The target is a ribbon-helix-helix domain-containing protein.

Target sequence: MCKIFISADPTSYESRTRSVRLHGVVTSIRLENLHWVVLDEIAGRDGMTVAQLIERLYDELVADRGAVGNFSSFLRVCALRYENLIAQGLIPRDATIPIRSLDADRVLGHLPRTPRAVAPPNEEREPNRALN

Starting binder sequence: PLSDAELKAFADLAFRLFDEALAERPPGESDDEFLHRFSETIGERSGMPEDAQDVLTEQFTKYVEANGAQPPSEEQRRAIYEAARAKYRLVNQ

The two are predicted to dock like this:
């Protein structure tokens, strides 16, 4: 096993809940700390708080798809996608360059297509009874 | 956007509300639950603009994550305010 992976700071994969305002309602979101670090970086590049970034992403997703499901999973994917675009050189590593200044068509034209294979089946989860 | 003096006045109010929230802490409340309740209090009672709320609650969140929900020292209060002020100016560029 490569030391690169097992040397990760344990706090990086510890989950933390942050409260963010979405459409006037304070909403709790639980993500691993590493995802919060990346979302903080994304927000900071474009002169936002993480709460402002999350609200904007929520609004854009609703406008595009009409509804939001799995929003925490969507945020994790955003964090990973950002790091992948950095690694491919499609988003500059220079954090003084805002993400909003980039040409979306140019950036997105080099992304891999959605994989053909469906995700492995997840175990069914019990409904969250706290939301009854 | 708020002047430095207005932002400082709202930060001082936020510190007062933070101290009140600590004093009113229910038994068994986690730090995450505390921050949720504090954020609601800021939204309901502070009267500050939304961008100031976002900036200040972000700095209090980072403080609590690093230190736990406890009263900040005078030095920590200055650091929270200065980080909030810097972020507020960045957000309002």
């Amino acid at each position: 096993m490569c030391k690169i992976f097992i040397s990760a700071d344990p706090t990086s994969y510890e989950s933390r809940t942050r409260s963010v305002r979405l459409h006037g309602v304070v909403t709790s979101i639980r993500l691993e700390n590493l995802h919060w670090v990346v979302l903080d970086e994304i927000a900071g590049r474009d002169g936002m708080t993480v709460a402002q970034l999350i609200e904007r992403l929520y609004d854009e997703l609703v406008a595009d798809r009409g509804a939001v499901g799995n929003f925490s999973s969507f945020l994790r994917v955003c964090a990973l996608r950002y790091e992948n675009l950095i690694a491919q050189g499609l988003i500059p590593r220079d954090a003084t360059i805002p993400i909003r200044s980039l040409d979306a068509d140019r950036v997105l034209g080099h992304l891999p297509r959605t994989p053909r294979a469906v995700a492995p089946p997840n175990e069914e989860r019990e409904p969250n009874r706290a939301l009854n | 956007p708020l002047s430095d003096a207005e932002l400082k006045a709202f930060a001082d109010l936020a510190f007062r509300l933070f101290d009140e929230a600590l004093a009113e802490r229910p038994p068994g409340e986690s730090d995450d639950e505390f921050l949720h309740r504090f954020s609601e209090t800021i939204g309901e009672r502070s009267g500050m603009p939304e961008d100031a709320q976002d900036v200040l609650t972000e700095q209090f969140t980072k403080y609590v994550e690093a230190n736990g929900a406890q009263p900040p020292s005078e030095e920590q209060r200055r650091a929270i305010y200065e980080a909030a002020r810097a972020k507020y100016r960045l957000v309002n560029q």

Every structure and outcome here is a computed prediction, not an experimental measurement.

The first variant, p.Asp51Glu, lengthens an acid in binder helix 3 that only grazes target Gln52. Modeling suggests that the binder loses affinity. It cannot be placed reliably on the target, so contacts offer no explanation. The starting design remains the incumbent, the best so far and the basis for the next swap.

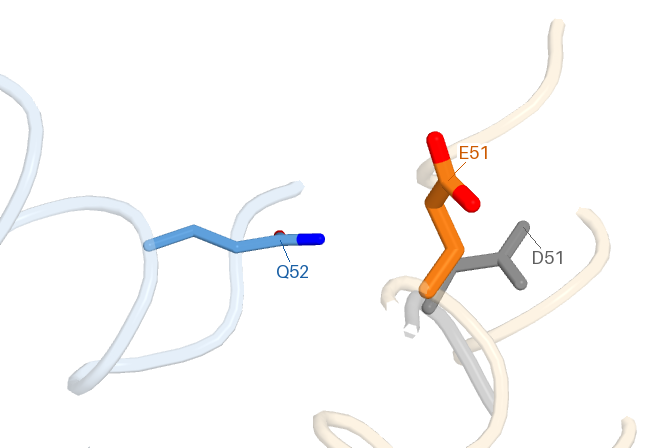
The p.Asp51Glu swap beside target Gln52, with the old side chain gray, the new one orange and the target residue blue. Throughout, dashed lines are the polar contacts of just the one model drawn; only those that persist from model to model count as bonds in the text.

In helix 4, p.Val91Tyr replaces a valine resting against target Met48. With this swap, the predicted hold on the target weakens sharply. No trustworthy pose emerges, though one possibility is that the ring is too bulky here.

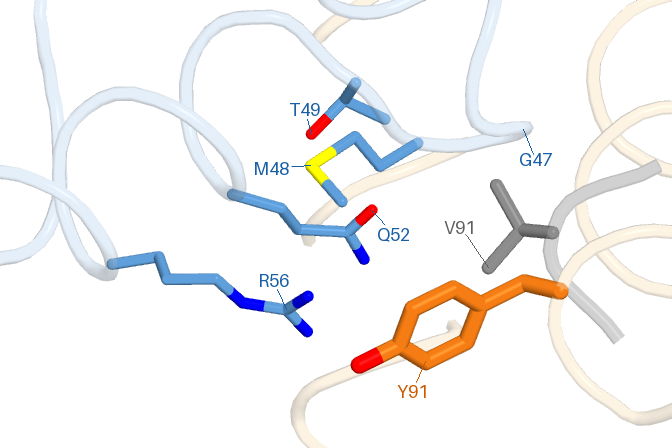
The p.Val91Tyr swap with target Gly47, Met48 and Thr49.

In helix 2, p.Gly43Gln adds a side chain where the binder has no consistent target contact. This sequence is predicted to bind more tightly and becomes the incumbent. Gln43 lies against target Arg21 and hydrogen-bonds to the backbone of target Gly24. That added reach apparently outweighs the loss of binder Asp32's hydrogen bond to the target Thr17 backbone.

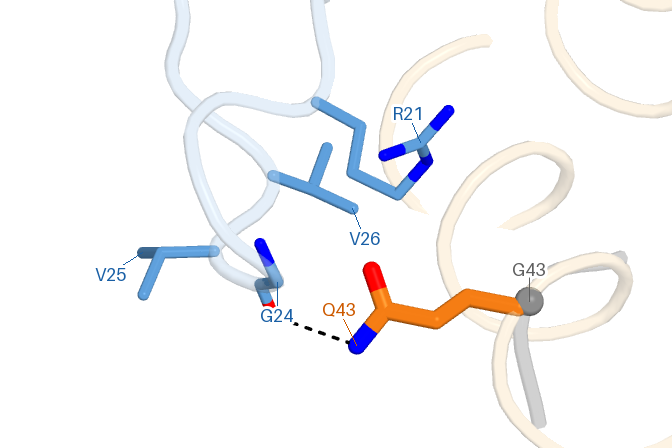
The p.Gly43Gln swap with target Arg21 and Gly24.

Next, p.Gln43Asp trades that glutamine, which touches target Arg21 and Gly24, for a shorter acid. Predicted binding deteriorates, so Gln43 stays. Asp43 forms a salt bridge with target Arg21 but misses the backbone bond, and binder Asp54 loses its own bridge to that arginine. The new acid may simply displace an existing partner.

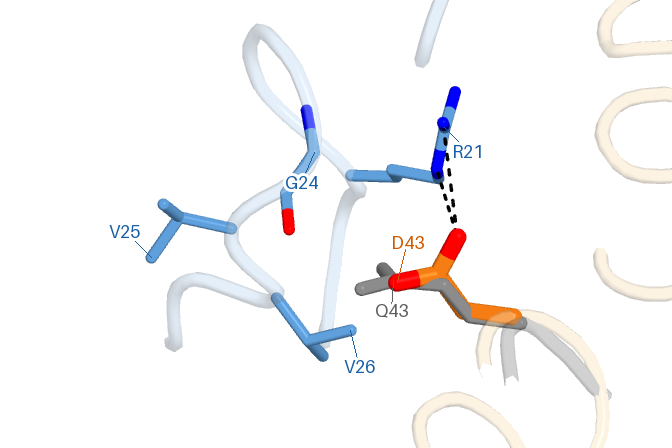
The p.Gln43Asp swap with target Arg21 and Gly24.

In helix 3, p.Lys62Tyr replaces a lysine that hardly reaches target Asp40. Modeling suggests a gain in affinity, and the swap is carried forward. Tyr62 both leans on that aspartate and hydrogen-bonds to it, while binder Asp32 regains its bond to the target Thr17 backbone. The rigid ring probably helps by supplying contact surface while positioning its hydroxyl.

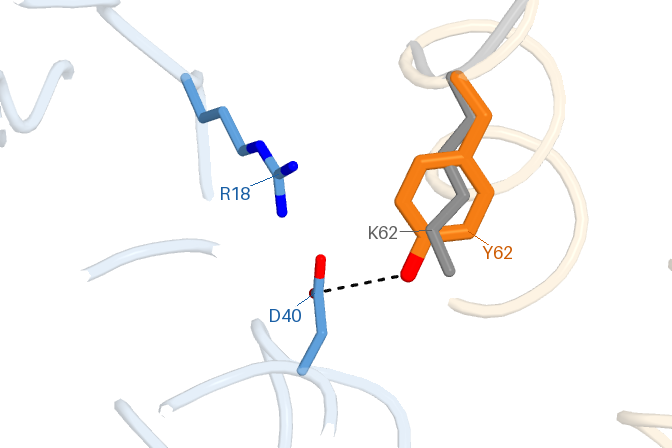
The p.Lys62Tyr swap with target Arg18 and Asp40.

One turn away, p.Glu58Tyr replaces an acid that touches target Thr49, hydrogen-bonds to the target Val50 backbone and sits near the like-charged target Asp40. With this swap, modeled binding weakens greatly. Tyr58 bonds to target Asp40 and rests on Val50, but the backbone bond disappears, as do binder Tyr62's packing and binder Asp54's bond to target Gln52. Relieving the repulsion seems not to repay that disruption.

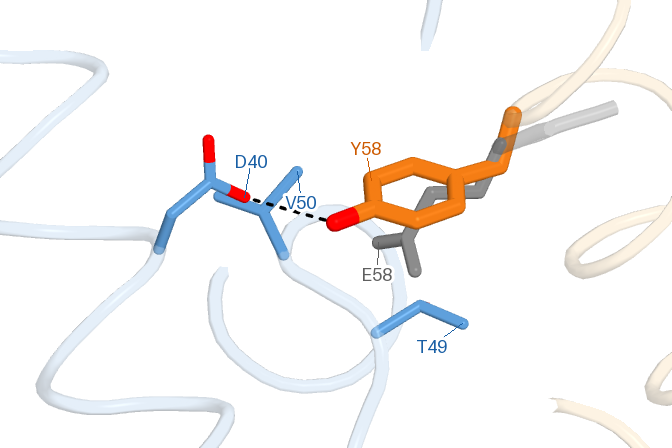
The p.Glu58Tyr swap with target Asp40, Thr49 and Val50.

With p.Tyr62Arg, a positive charge replaces the ring that lies against target Asp40 and bonds to it. This sequence is expected to bind more loosely, so Tyr62 stays. Arg62 makes a salt bridge to the aspartate but lacks the packing. Taken with the original lysine, this suggests that fit matters more here than opposite charge.

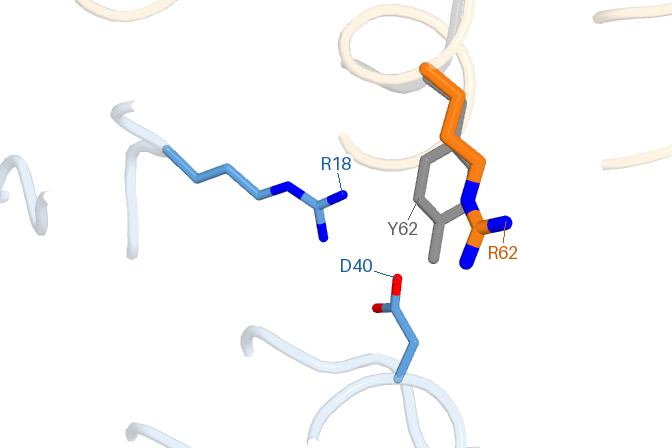
The p.Tyr62Arg swap with target Arg18 and Asp40.

In helix 4, p.Glu75Ala removes an acid with no lasting target contact. Predicted binding remains comparable, and the incumbent stands. Ala75 also has no partner, so this position probably contributes little.

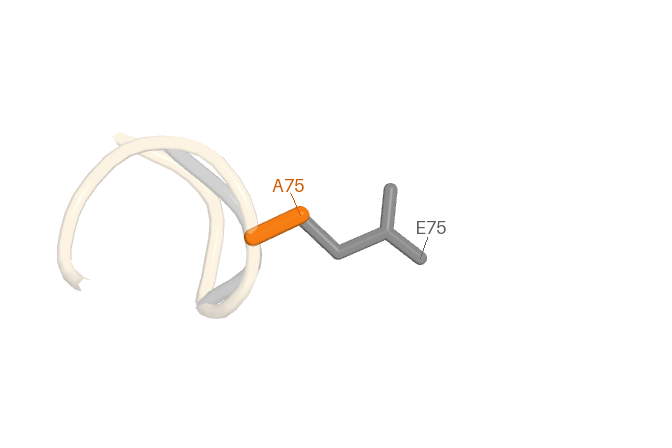
The p.Glu75Ala swap, with no target residue near enough to draw.

In helix 2, p.Leu35Ile moves the branch point of a side chain that brushes target Ser19. Modeling suggests that affinity falls. Ile35 touches that serine just as lightly, and binder Asp32 gains a hydrogen bond to target Thr17, so the contacts leave the loss unexplained.

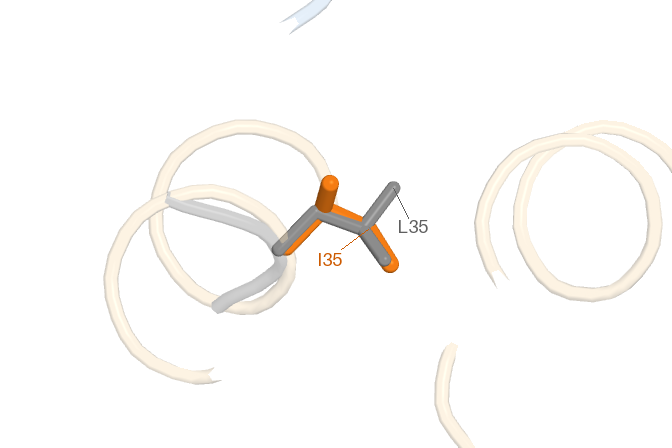
The p.Leu35Ile swap, with no target residue near enough to draw.

In helix 3, p.Glu50Leu replaces a residue that engages target Arg21 through packing, a salt bridge and a hydrogen bond from its own backbone. Binding is expected to persist about unchanged, and the swap is not kept. Leu50 retains only the packing, which suggests that glutamate's polar contacts bring little net benefit.

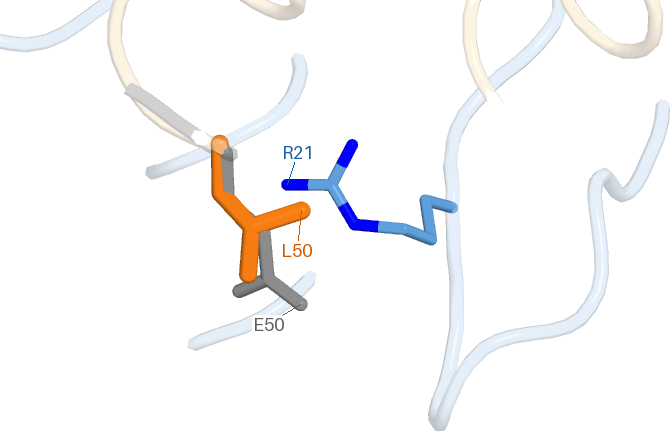
The p.Glu50Leu swap with target Arg21.

In helix 4, p.Lys87Ala truncates a lysine that hydrogen-bonds to the target Met48 backbone and lies along target Thr49. This sequence is predicted to bind far more loosely. There is no dependable pose to inspect, but alanine lacks both the reach and the amino group, so an anchor has probably gone.

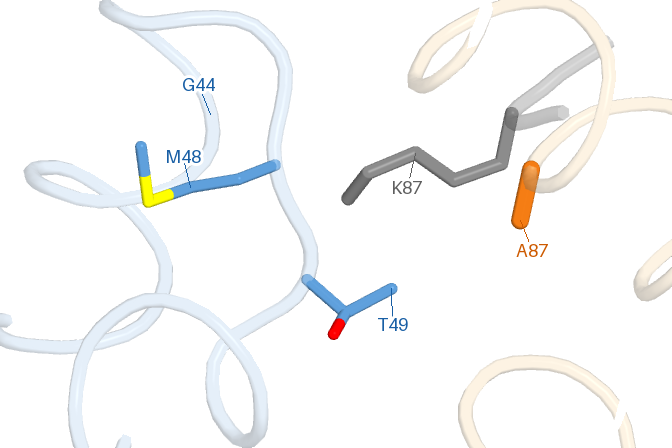
The p.Lys87Ala swap with target Gly44, Met48 and Thr49.

In helix 3, p.Asn67His changes a residue without a regular partner on the target. Computed binding stays comparable, and the incumbent is retained. His67 finds no partner either, consistent with a position outside the interface.

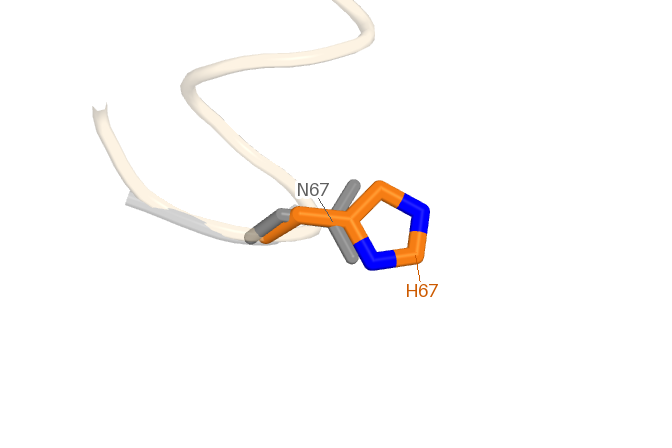
The p.Asn67His swap, with no target residue near enough to draw.

Nearby, p.Glu65Ala removes an acid that rests against target Arg16 and forms a salt bridge with target Arg18. Modeling suggests a large loss of affinity. Ala65 only skims the first arginine and has no bridge to the second. A new bridge from binder Asp32 to target Arg16 apparently cannot compensate.

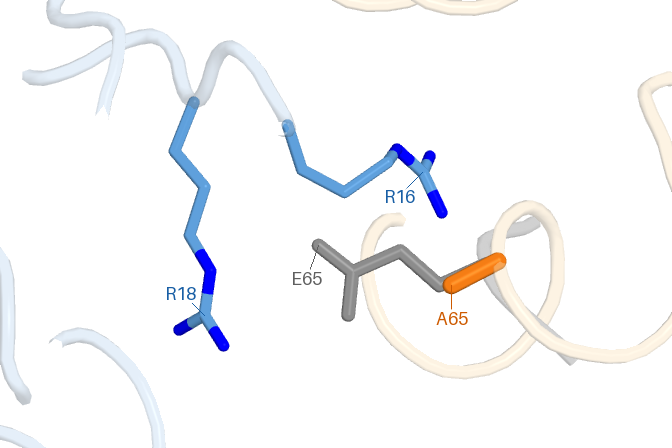
The p.Glu65Ala swap with target Arg16 and Arg18.

In helix 2, p.His36Val replaces a ring that hydrogen-bonds to target Ser19 and Ser28 and presses against target Ser19 and Val26. With this swap, binding is expected to weaken. Val36 makes only glancing contacts, although binder Ser39 picks up a bond to target Ser19. Valine is probably too short and nonpolar for this patch of the target's strands.

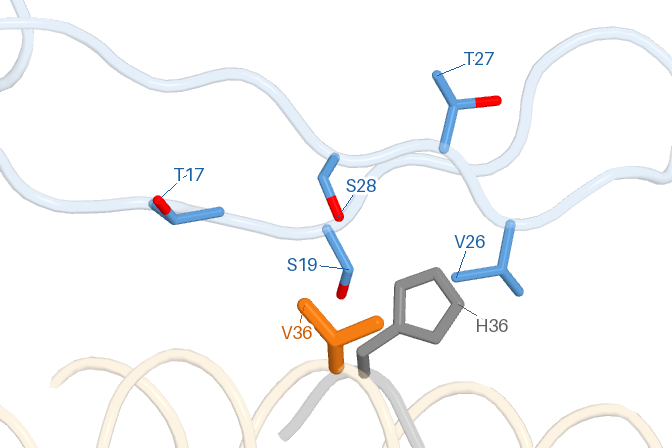
The p.His36Val swap with target Ser19, Val26 and Ser28.

Back in helix 4, p.Lys87Ser puts a small polar group in place of the lysine contacting the target's Met48 backbone and Thr49. This sequence is modeled as binding much more loosely. Ser87 scarcely reaches the threonine and makes no backbone bond. As with alanine, insufficient length is a likely cause, even though serine can donate a hydrogen bond.

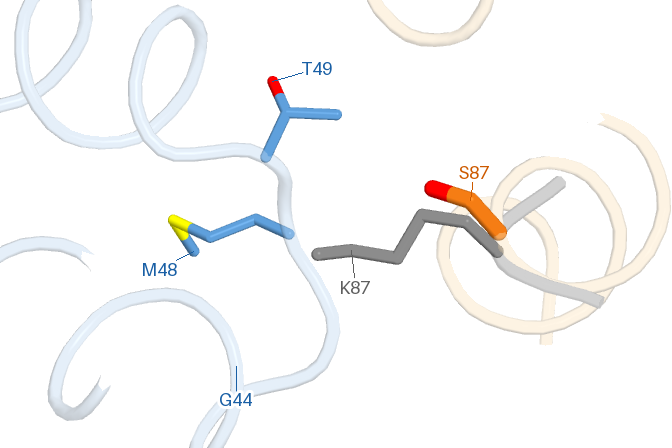
The p.Lys87Ser swap with target Gly44, Met48 and Thr49.

In helix 3, p.Asp54Tyr replaces an acid that bridges to target Arg21, touches target Thr49 and Gln52, and hydrogen-bonds to the latter. Predicted binding deteriorates. The binder adopts a different pose, with Tyr54 against target Val25, suggesting that the original arrangement does not tolerate a large neutral ring here.

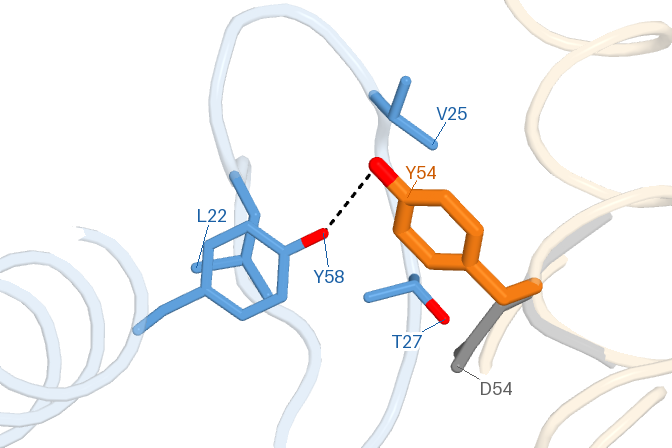
The p.Asp54Tyr swap, with the old binder laid onto the new pose, near target Leu22, Val25 and Thr27.

The swap p.Glu65Gln neutralizes the helix 3 acid that touches target Arg16 and pairs with target Arg18, while preserving its size. Modeling suggests that affinity drops steeply. Gln65 bonds to the target Thr17 backbone instead of engaging the arginines. Together with the alanine variant, this points to negative charge as the important property.

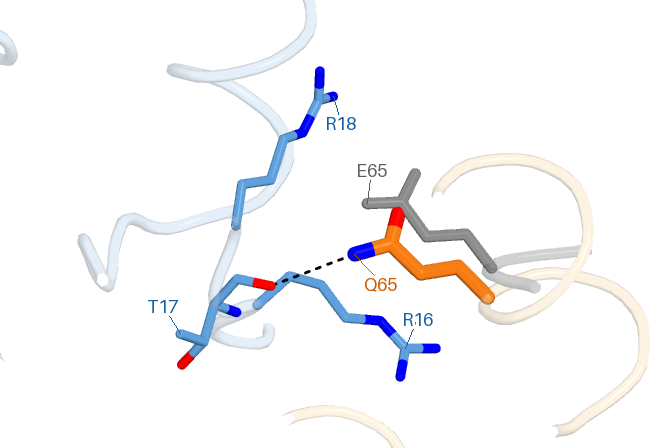
The p.Glu65Gln swap with target Arg16, Thr17 and Arg18.

With p.Glu50Asp, the helix 3 acid that meets target Arg21 through packing, a salt bridge and a backbone bond becomes one carbon shorter. Binding is predicted to strengthen, making this the incumbent. Asp50 keeps the packing and bridge but loses the backbone bond. Binder Gln43 also lets go of target Arg21, and binder Asp54 of target Gln52. These contacts do not explain the gain, though a shorter side chain may cost less to hold still.

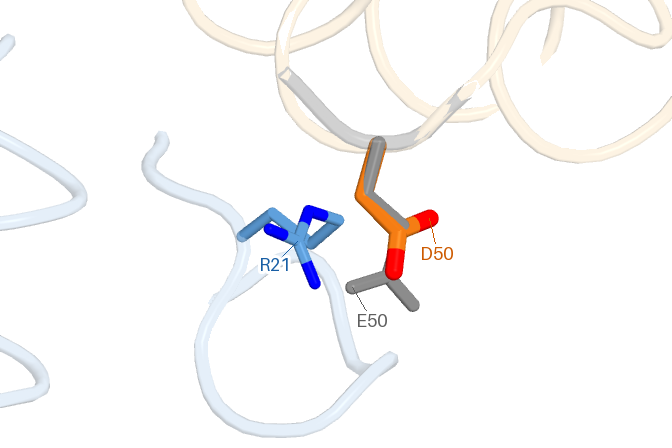
The p.Glu50Asp swap with target Arg21.

On this new background, p.Asp54Tyr replaces an aspartate that still bridges to target Arg21 and touches target Thr49. The sequence is predicted to bind far more loosely. The pose again changes, now with Tyr54 against target Thr27, supporting the inference that the small acid helps seat the binder.

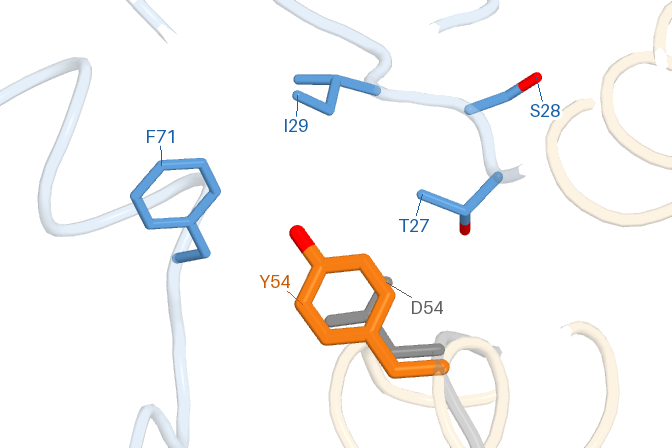
The p.Asp54Tyr swap, with the old binder laid onto the new pose, near target Thr27, Ser28, Ile29 and Phe71.

The best design overall carries p.Gly43Gln, p.Glu50Asp and p.Lys62Tyr, and is predicted to bind far better than the start.

Final binder sequence: PLSDAELKAFADLAFRLFDEALAERPPGESDDEFLHRFSETIQERSGMPDDAQDVLTEQFTYYVEANGAQPPSEEQRRAIYEAARAKYRLVNQ

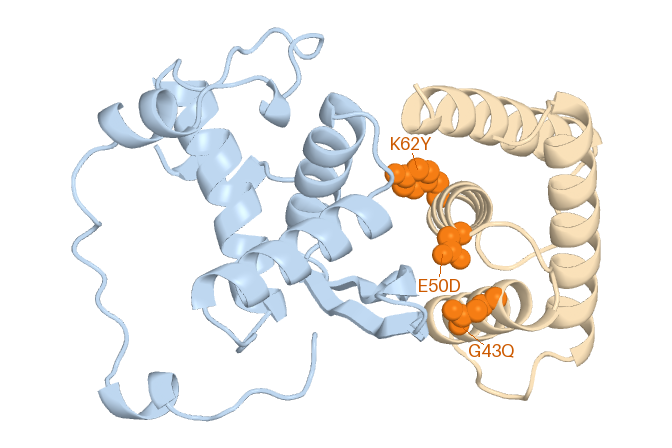
The final complex, with the target pale blue, the binder pale orange and side chains that differ from the start as orange spheres.

Against this target, the predictions favor acids facing the arginines on its strands: binder Glu65 for target Arg18, and the short Asp50 and Asp54 for target Arg21. They also favor side chains long enough to hydrogen-bond to the target's backbone, with binder Lys87 reaching target Met48, Glu58 reaching target Val50 and Gln43 reaching target Gly24. Polar rings that both pack and bond are preferred at binder His36, opposite target Ser19 and Ser28, and at Tyr62, opposite target Asp40.

The predictions argue against neutralizing binder position 65, shortening 87 or 36, and placing tyrosine at 54, 58 or 91, where the existing Asp, Glu and Val fare better. They also favor leaving binder Leu35 and Asp51 alone, for unclear reasons. A new salt bridge is no guarantee of better predicted binding: at binder positions 43 and 62, a neutral side chain that makes a well-placed hydrogen bond is favored over the charged alternatives tried.